Tuning a nanobody against an Oceanospirillaceae dehydrogenase

The target, a dehydrogenase from Oceanospirillaceae or possibly one domain of it: MSERLNDLTQRLHQVGERLRKAQPQSAGVISDEILHQLDQVIDQLREHSGAGYQEGHDWVVQIFTHLPQLNPVIDRDILWYFGGDCLHFLTDDEIALFQQLDEKEAEAESNGEDFDRTAEKARLSAAD

The starting nanobody: QVQLVESGGGLVQSGDSLRLSCTASGRIFSIVAAGWYRQAPGKRRELVADILSEFVIDYADSVKGRFTISRDNTKDTVYLQMNSLKPEDTAVYYCNARFNGSYRDYWGKGTQVTVSS

Modelled complex:
């Protein structure tokens, strides 16, 4: 959880940075409210608050449902990490990839082995 | 079988303009994000510009105001308009794109831009 939580939180922080940079050109599509909500999600996740996952999940669903032009800013890993309704926005191939990654990571962890998720994701996505 | 085909590079003089094009071909899904990167000799590859939507666009500080990224989804093509070129812009320019339904980046082979003083 802690490594996955850190990765999730870092990815969300990067999303926030990109949205803030784009906000002046967004003609109001990127509101102060959606940025503030994202900041609250990030703070809750960093503080290990129980609400952080649910509010983060709901924030992402809000983007995909009401602001779909912003979908490319949301890393696919974020959808997988939150799960729930976010999984509806992933393809079957993406779900299979992330399931494989999680299984390999869990196996490595149970064996006390290092696991480089980024390298393994790149390796699996290079396969036909 | 996605391929990115770059064009528009060349040798120009300081102050000139060039327009780079990058066309996606093959069996593809829609382009969802695209960008231009460059690498000068002895330097790391750096982001020049990217476009994640019609208004989620970023530029390197060194090119702000001179370069404009755009895309034409009807042609599956991404452009980089480069104005007021400087010798410091000399580099190999690489196109990068991500497609709907894919979680990996595709890269072009690069096109040389050389700006003489």

The site is mostly helical. The target offers the basic residues R18 and K21, nonpolar surface at A22, V29, I30, L70, P72 and V73, and acidic side chains at D93, E94 and D128. The nanobody meets the basic and nonpolar parts with its CDR2 loop, while CDR3 reaches toward target E94 and S125. All the structures and changes in binding described here come from computation, and none from measurement.

Are D50W and D58Q together likely to make the binder stickier toward the target? Prediction: no, likely far less sticky. In the starting design, these CDR2 aspartates form salt bridges, D50 with target R18 and D58 with target K21. The mutant has no reliable modelled position on the target. Removing both charges while adding a bulky ring is a plausible cause, though the two mutations cannot be judged separately.

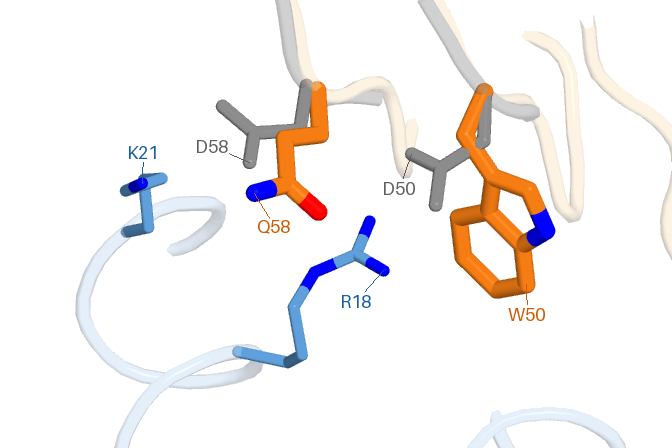
D50W and D58Q overlaid on the earlier pose near target R18 and K21, with old side chains gray, new ones orange and target residues blue. Dashes in these pictures mark polar contacts in a single prediction; the description keeps to bonds found in a majority of the models.

What happens to binding in the F55V mutant? Prediction: it likely stays put. Binder F55, in CDR2, lies against target Q25, S26, V29, I30, Q69 and L70. The smaller valine reaches only S26 and V29, but binder S53 gains a hydrogen bond to the backbone of target Q69, which may offset the loss. The starting design remains the running best.

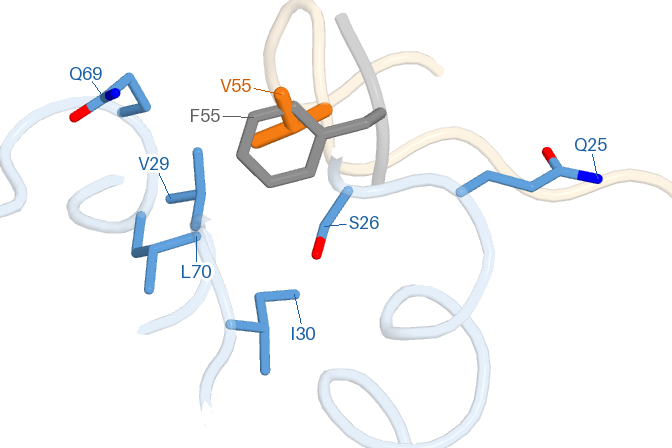
F55V beside target Q25, S26, V29, I30, Q69 and L70.

Relative to the running best, is a mutant with F55V and D58N a tighter or a looser binder? Prediction: much looser. It cannot be placed on the target with any certainty. Since F55V alone makes little difference, suspicion falls on D58N, at least in this pairing. Asparagine is about the size of aspartate but lacks the charge for a salt bridge with target K21.

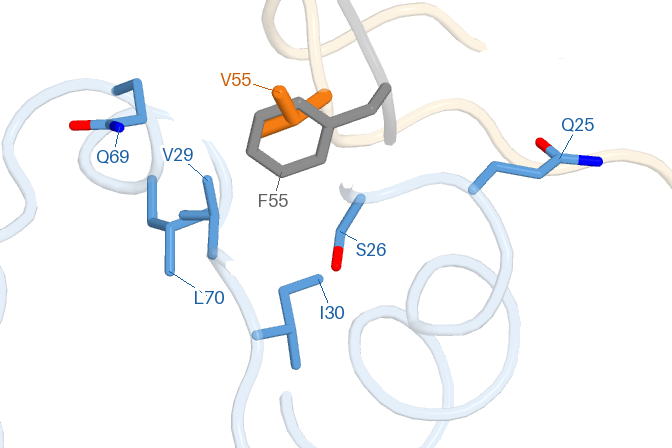
F55V with target Q25, S26, V29, I30, Q69 and L70 around it.

Assuming the Y103R mutant were built, would it beat the running best? Prediction: probably not; it would fall short. Binder Y103, in CDR3, rests against target E94 and S125. Arginine might seem a natural partner for E94, yet no dependable arrangement of the complex emerges. An aromatic ring may suit this spot better than a flexible, charged chain.

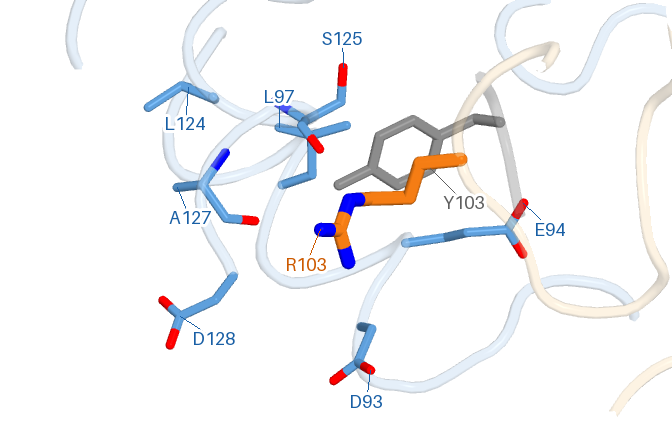
Y103R overlaid on the earlier pose, near target residues including D93, E94, S125 and D128.

In which direction, if any, does S102N move binding? Prediction: upward, binding improves. Neither serine nor asparagine at this CDR3 position holds a steady contact with the target, but neighboring binder Y103 gains one with target R76. The effect may be indirect, through the shape of the loop. S102N joins the running best.

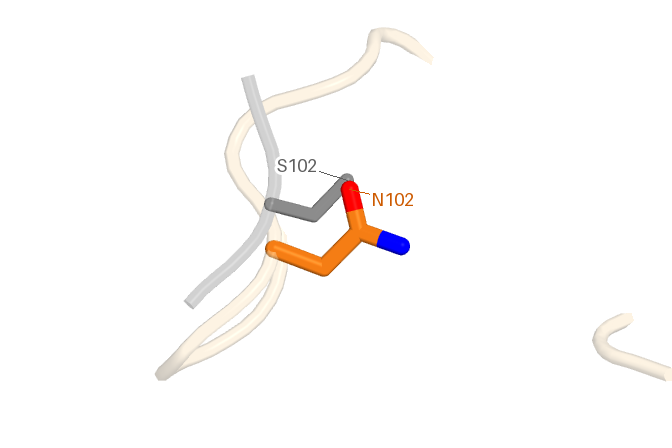
S102N, with the old binder overlaid on the new pose and no target residue near enough to draw.

How is binding affected by L52W? Prediction: negatively, and by a lot. Binder L52, in CDR2, sits against target R18 and V73, and with tryptophan there the nanobody's placement becomes uncertain. The large ring probably needs more room than this spot offers, and leucine stays.

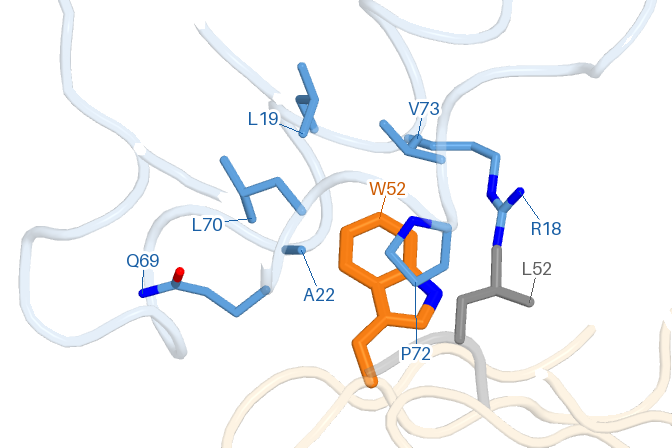
L52W among target residues including R18, A22, P72 and V73.

Are G101H and Y103W together likely to make the binder stickier? Prediction: yes, likely stickier. In CDR3, position 101 only grazes target T91, whether as glycine or histidine. At 103, tyrosine contacts target R76 and E94, whereas tryptophan lies against N71, P72 and R76. A broad ring can stack well on proline and arginine, which may help, but neither mutation is tested alone. Both are carried forward.

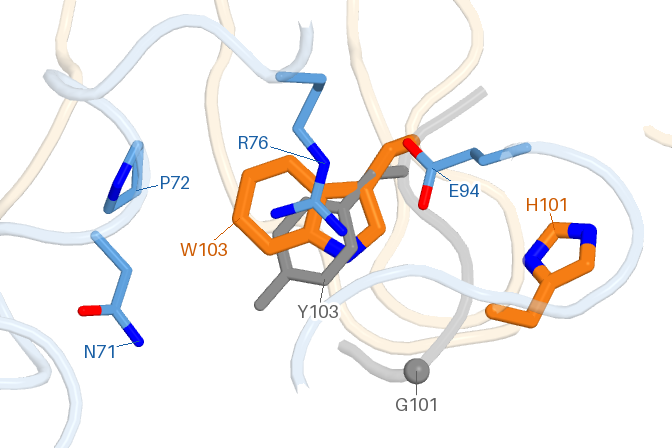
G101H and Y103W with target N71, P72, R76 and E94.

What happens to binding with S53Y? Prediction: it likely drops sharply. Binder S53, in CDR2, just brushes target Q69, and the mutant has no clear way of sitting on the target. A light contact need not mean spare room, and tyrosine may crowd the interface. Serine is kept.

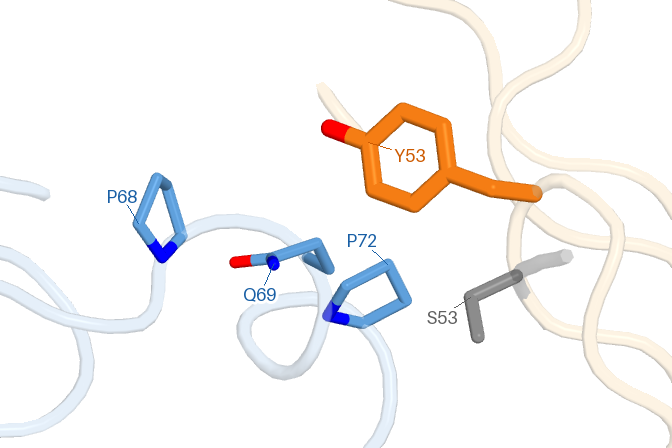
S53Y next to target P68, Q69 and P72.

Compared with the running best, do V56P and N102S give a tighter or a looser binder? Prediction: far looser. Binder V56 nestles against target A22 and V73, while N102 skims T91 and E94. The mutant's contacts are too uncertain to read. Proline may distort the CDR2 backbone, and N102S undoes an earlier favorable mutation, so either could contribute. Neither is kept.

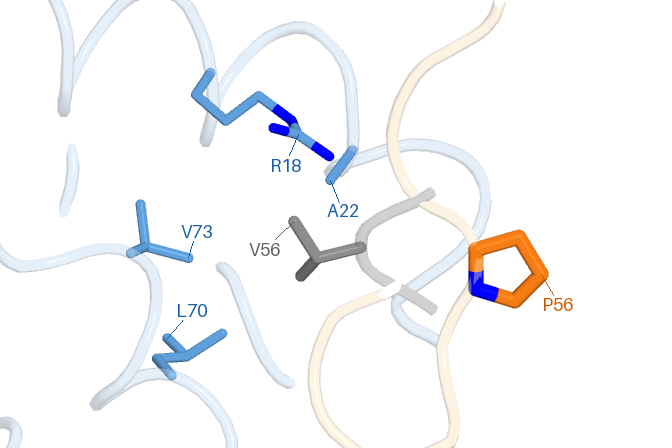
V56P overlaid on the earlier pose, with target R18, A22, L70 and V73.

If a mutant with V32E and R104I were built, would it beat the running best? Prediction: probably not; it would fall far short. At binder position 32, in CDR1, glutamate presses against target P72, which valine only grazes. In CDR3, position 104 trades a salt bridge with target D128 for contact with S125. Binder R98 also gains a hydrogen bond to the backbone of target P72. A charge against a nonpolar proline could be costly, but the blame cannot be divided, and both mutations are dropped.

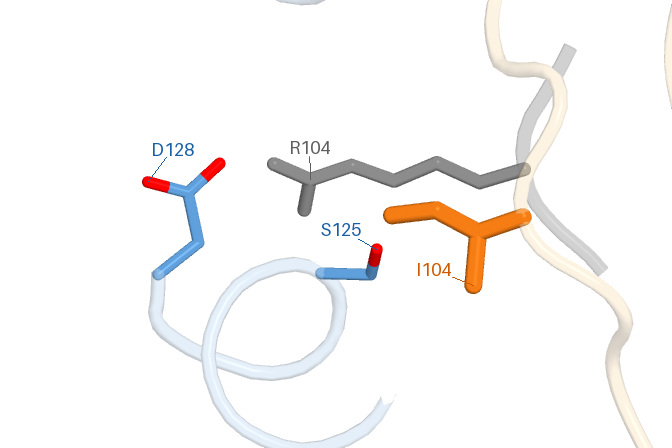
R104I near target S125 and D128.

Which way, if any, does binding move with F55Y? Prediction: downward, binding deteriorates. Tyrosine keeps phenylalanine's contacts with target S26, V29 and Q69 but loses Q25, I30 and L70. Valine loses those too in the earlier design without a predicted penalty, so the likelier trouble is a polar hydroxyl in a partly greasy patch. Phenylalanine stays.

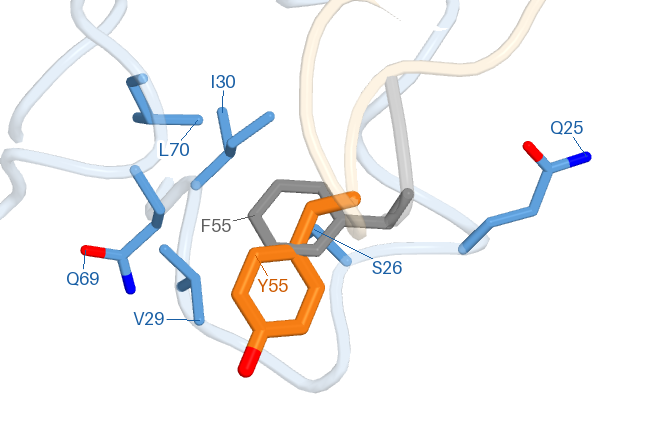
F55Y against target Q25, S26, V29, I30, Q69 and L70.

How does R104F affect binding? Prediction: positively. Binder position 104 gives up its salt bridge with target D128, and the new ring settles against target D93, E94, L97 and S125. Binder L52 also picks up target P72, and binder W103 picks up target E94. Covering L97 and the carbon portions of its neighbors seems to be worth more than the charge pair. R104F enters the running best.

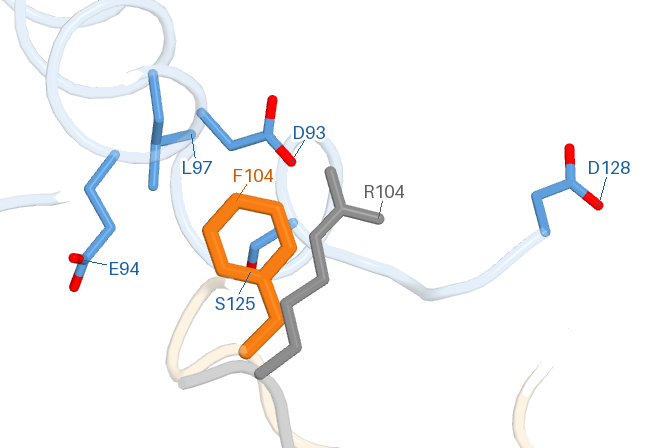
R104F with target D93, E94, L97, S125 and D128.

Is pairing D58E with R98Y likely to make the binder stickier? Prediction: no, likely much less sticky. Beforehand, binder D58 pairs with target K21, and binder R98, in CDR3, lightly touches target P72. Afterward, the complex has no trustworthy geometry. Glutamate keeps the charge but may reach too far, or tyrosine may disturb CDR3; this mutant cannot tell us which. The running best stands.

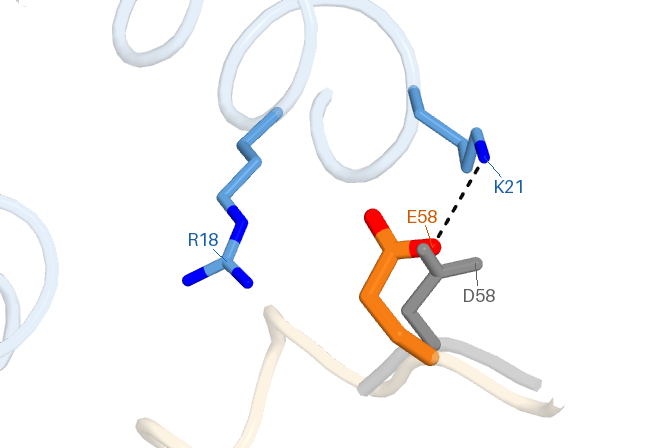
D58E beside target R18 and K21.

What happens to binding in the V32A mutant? Prediction: it likely goes down a long way. Valine and alanine both make only glancing contact with target P72, so the direct contacts do not explain it. Binder W103, however, loses target N71 and E94, suggesting that V32 helps hold CDR3 in position. Valine is retained.

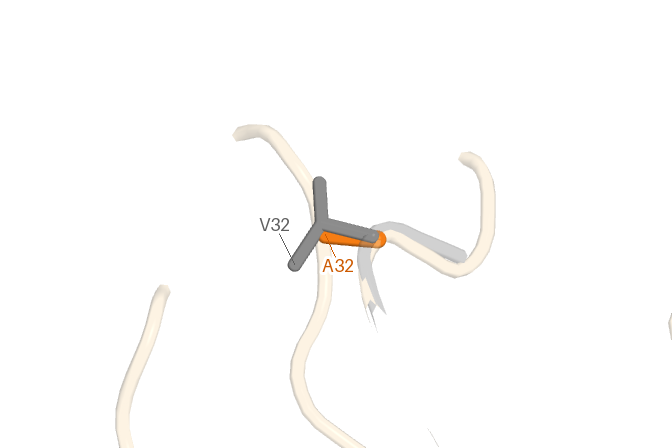
V32A, with no target residue close enough to draw.

Relative to the running best, is the N100S mutant tighter or looser? Prediction: neither; affinity is about the same. Either side chain at this CDR3 position only skims target T91. Binder V56 gains contact with target R18 to no evident benefit, and the mutation is not carried forward.

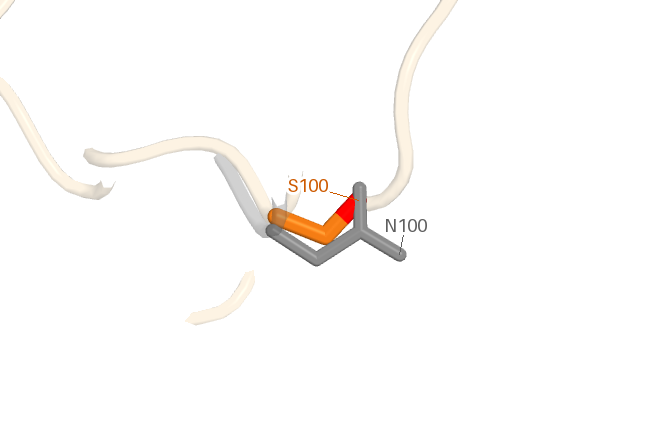
N100S, with no target residue within drawing range.

The overall best design carries G101H, S102N, Y103W and R104F, all in CDR3, and is predicted to bind far better than the start, with a confidently modelled interface.

Its sequence: QVQLVESGGGLVQSGDSLRLSCTASGRIFSIVAAGWYRQAPGKRRELVADILSEFVIDYADSVKGRFTISRDNTKDTVYLQMNSLKPEDTAVYYCNARFNHNWFDYWGKGTQVTVSS

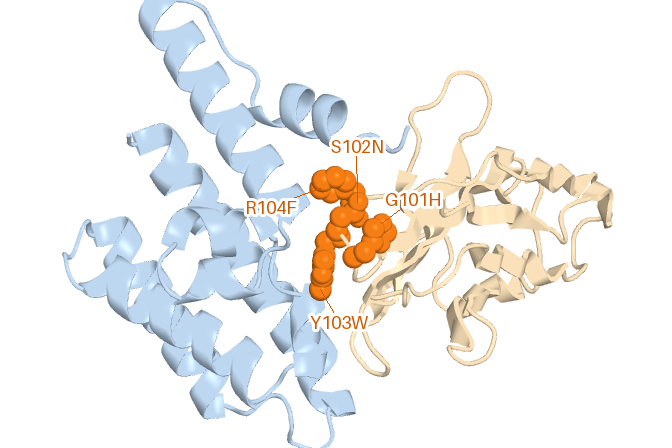
The final complex, with the target pale blue, the binder pale orange and side chains that differ from the start as orange spheres.

For this target, the predictions favor keeping CDR2 as it starts. Binder aspartates 50 and 58 pair with target R18 and K21, and the medium-sized nonpolar L52 and V56 cover target A22, P72 and V73 between them. Binder position 55 prefers a nonpolar side chain beside target V29, with phenylalanine and valine about even where they are compared.

In CDR3, the predictions favor aromatic rings: W103 against target N71, P72, R76 and E94, and F104 against target D93, E94, L97 and S125. The evidence for W103 is shared with its partner mutation, G101H. Asparagine is favored at binder position 102, which contacts target D93 in the final model, and so is valine at 32 in CDR1, despite its slight contact.

The predictions argue against large rings at binder positions 52 and 53, tyrosine at 55, arginine at 103 and alanine at 32. Replacing either aspartate, or introducing V56P, V32E, R98Y or R104I, also looks risky, though these appear only in double mutants.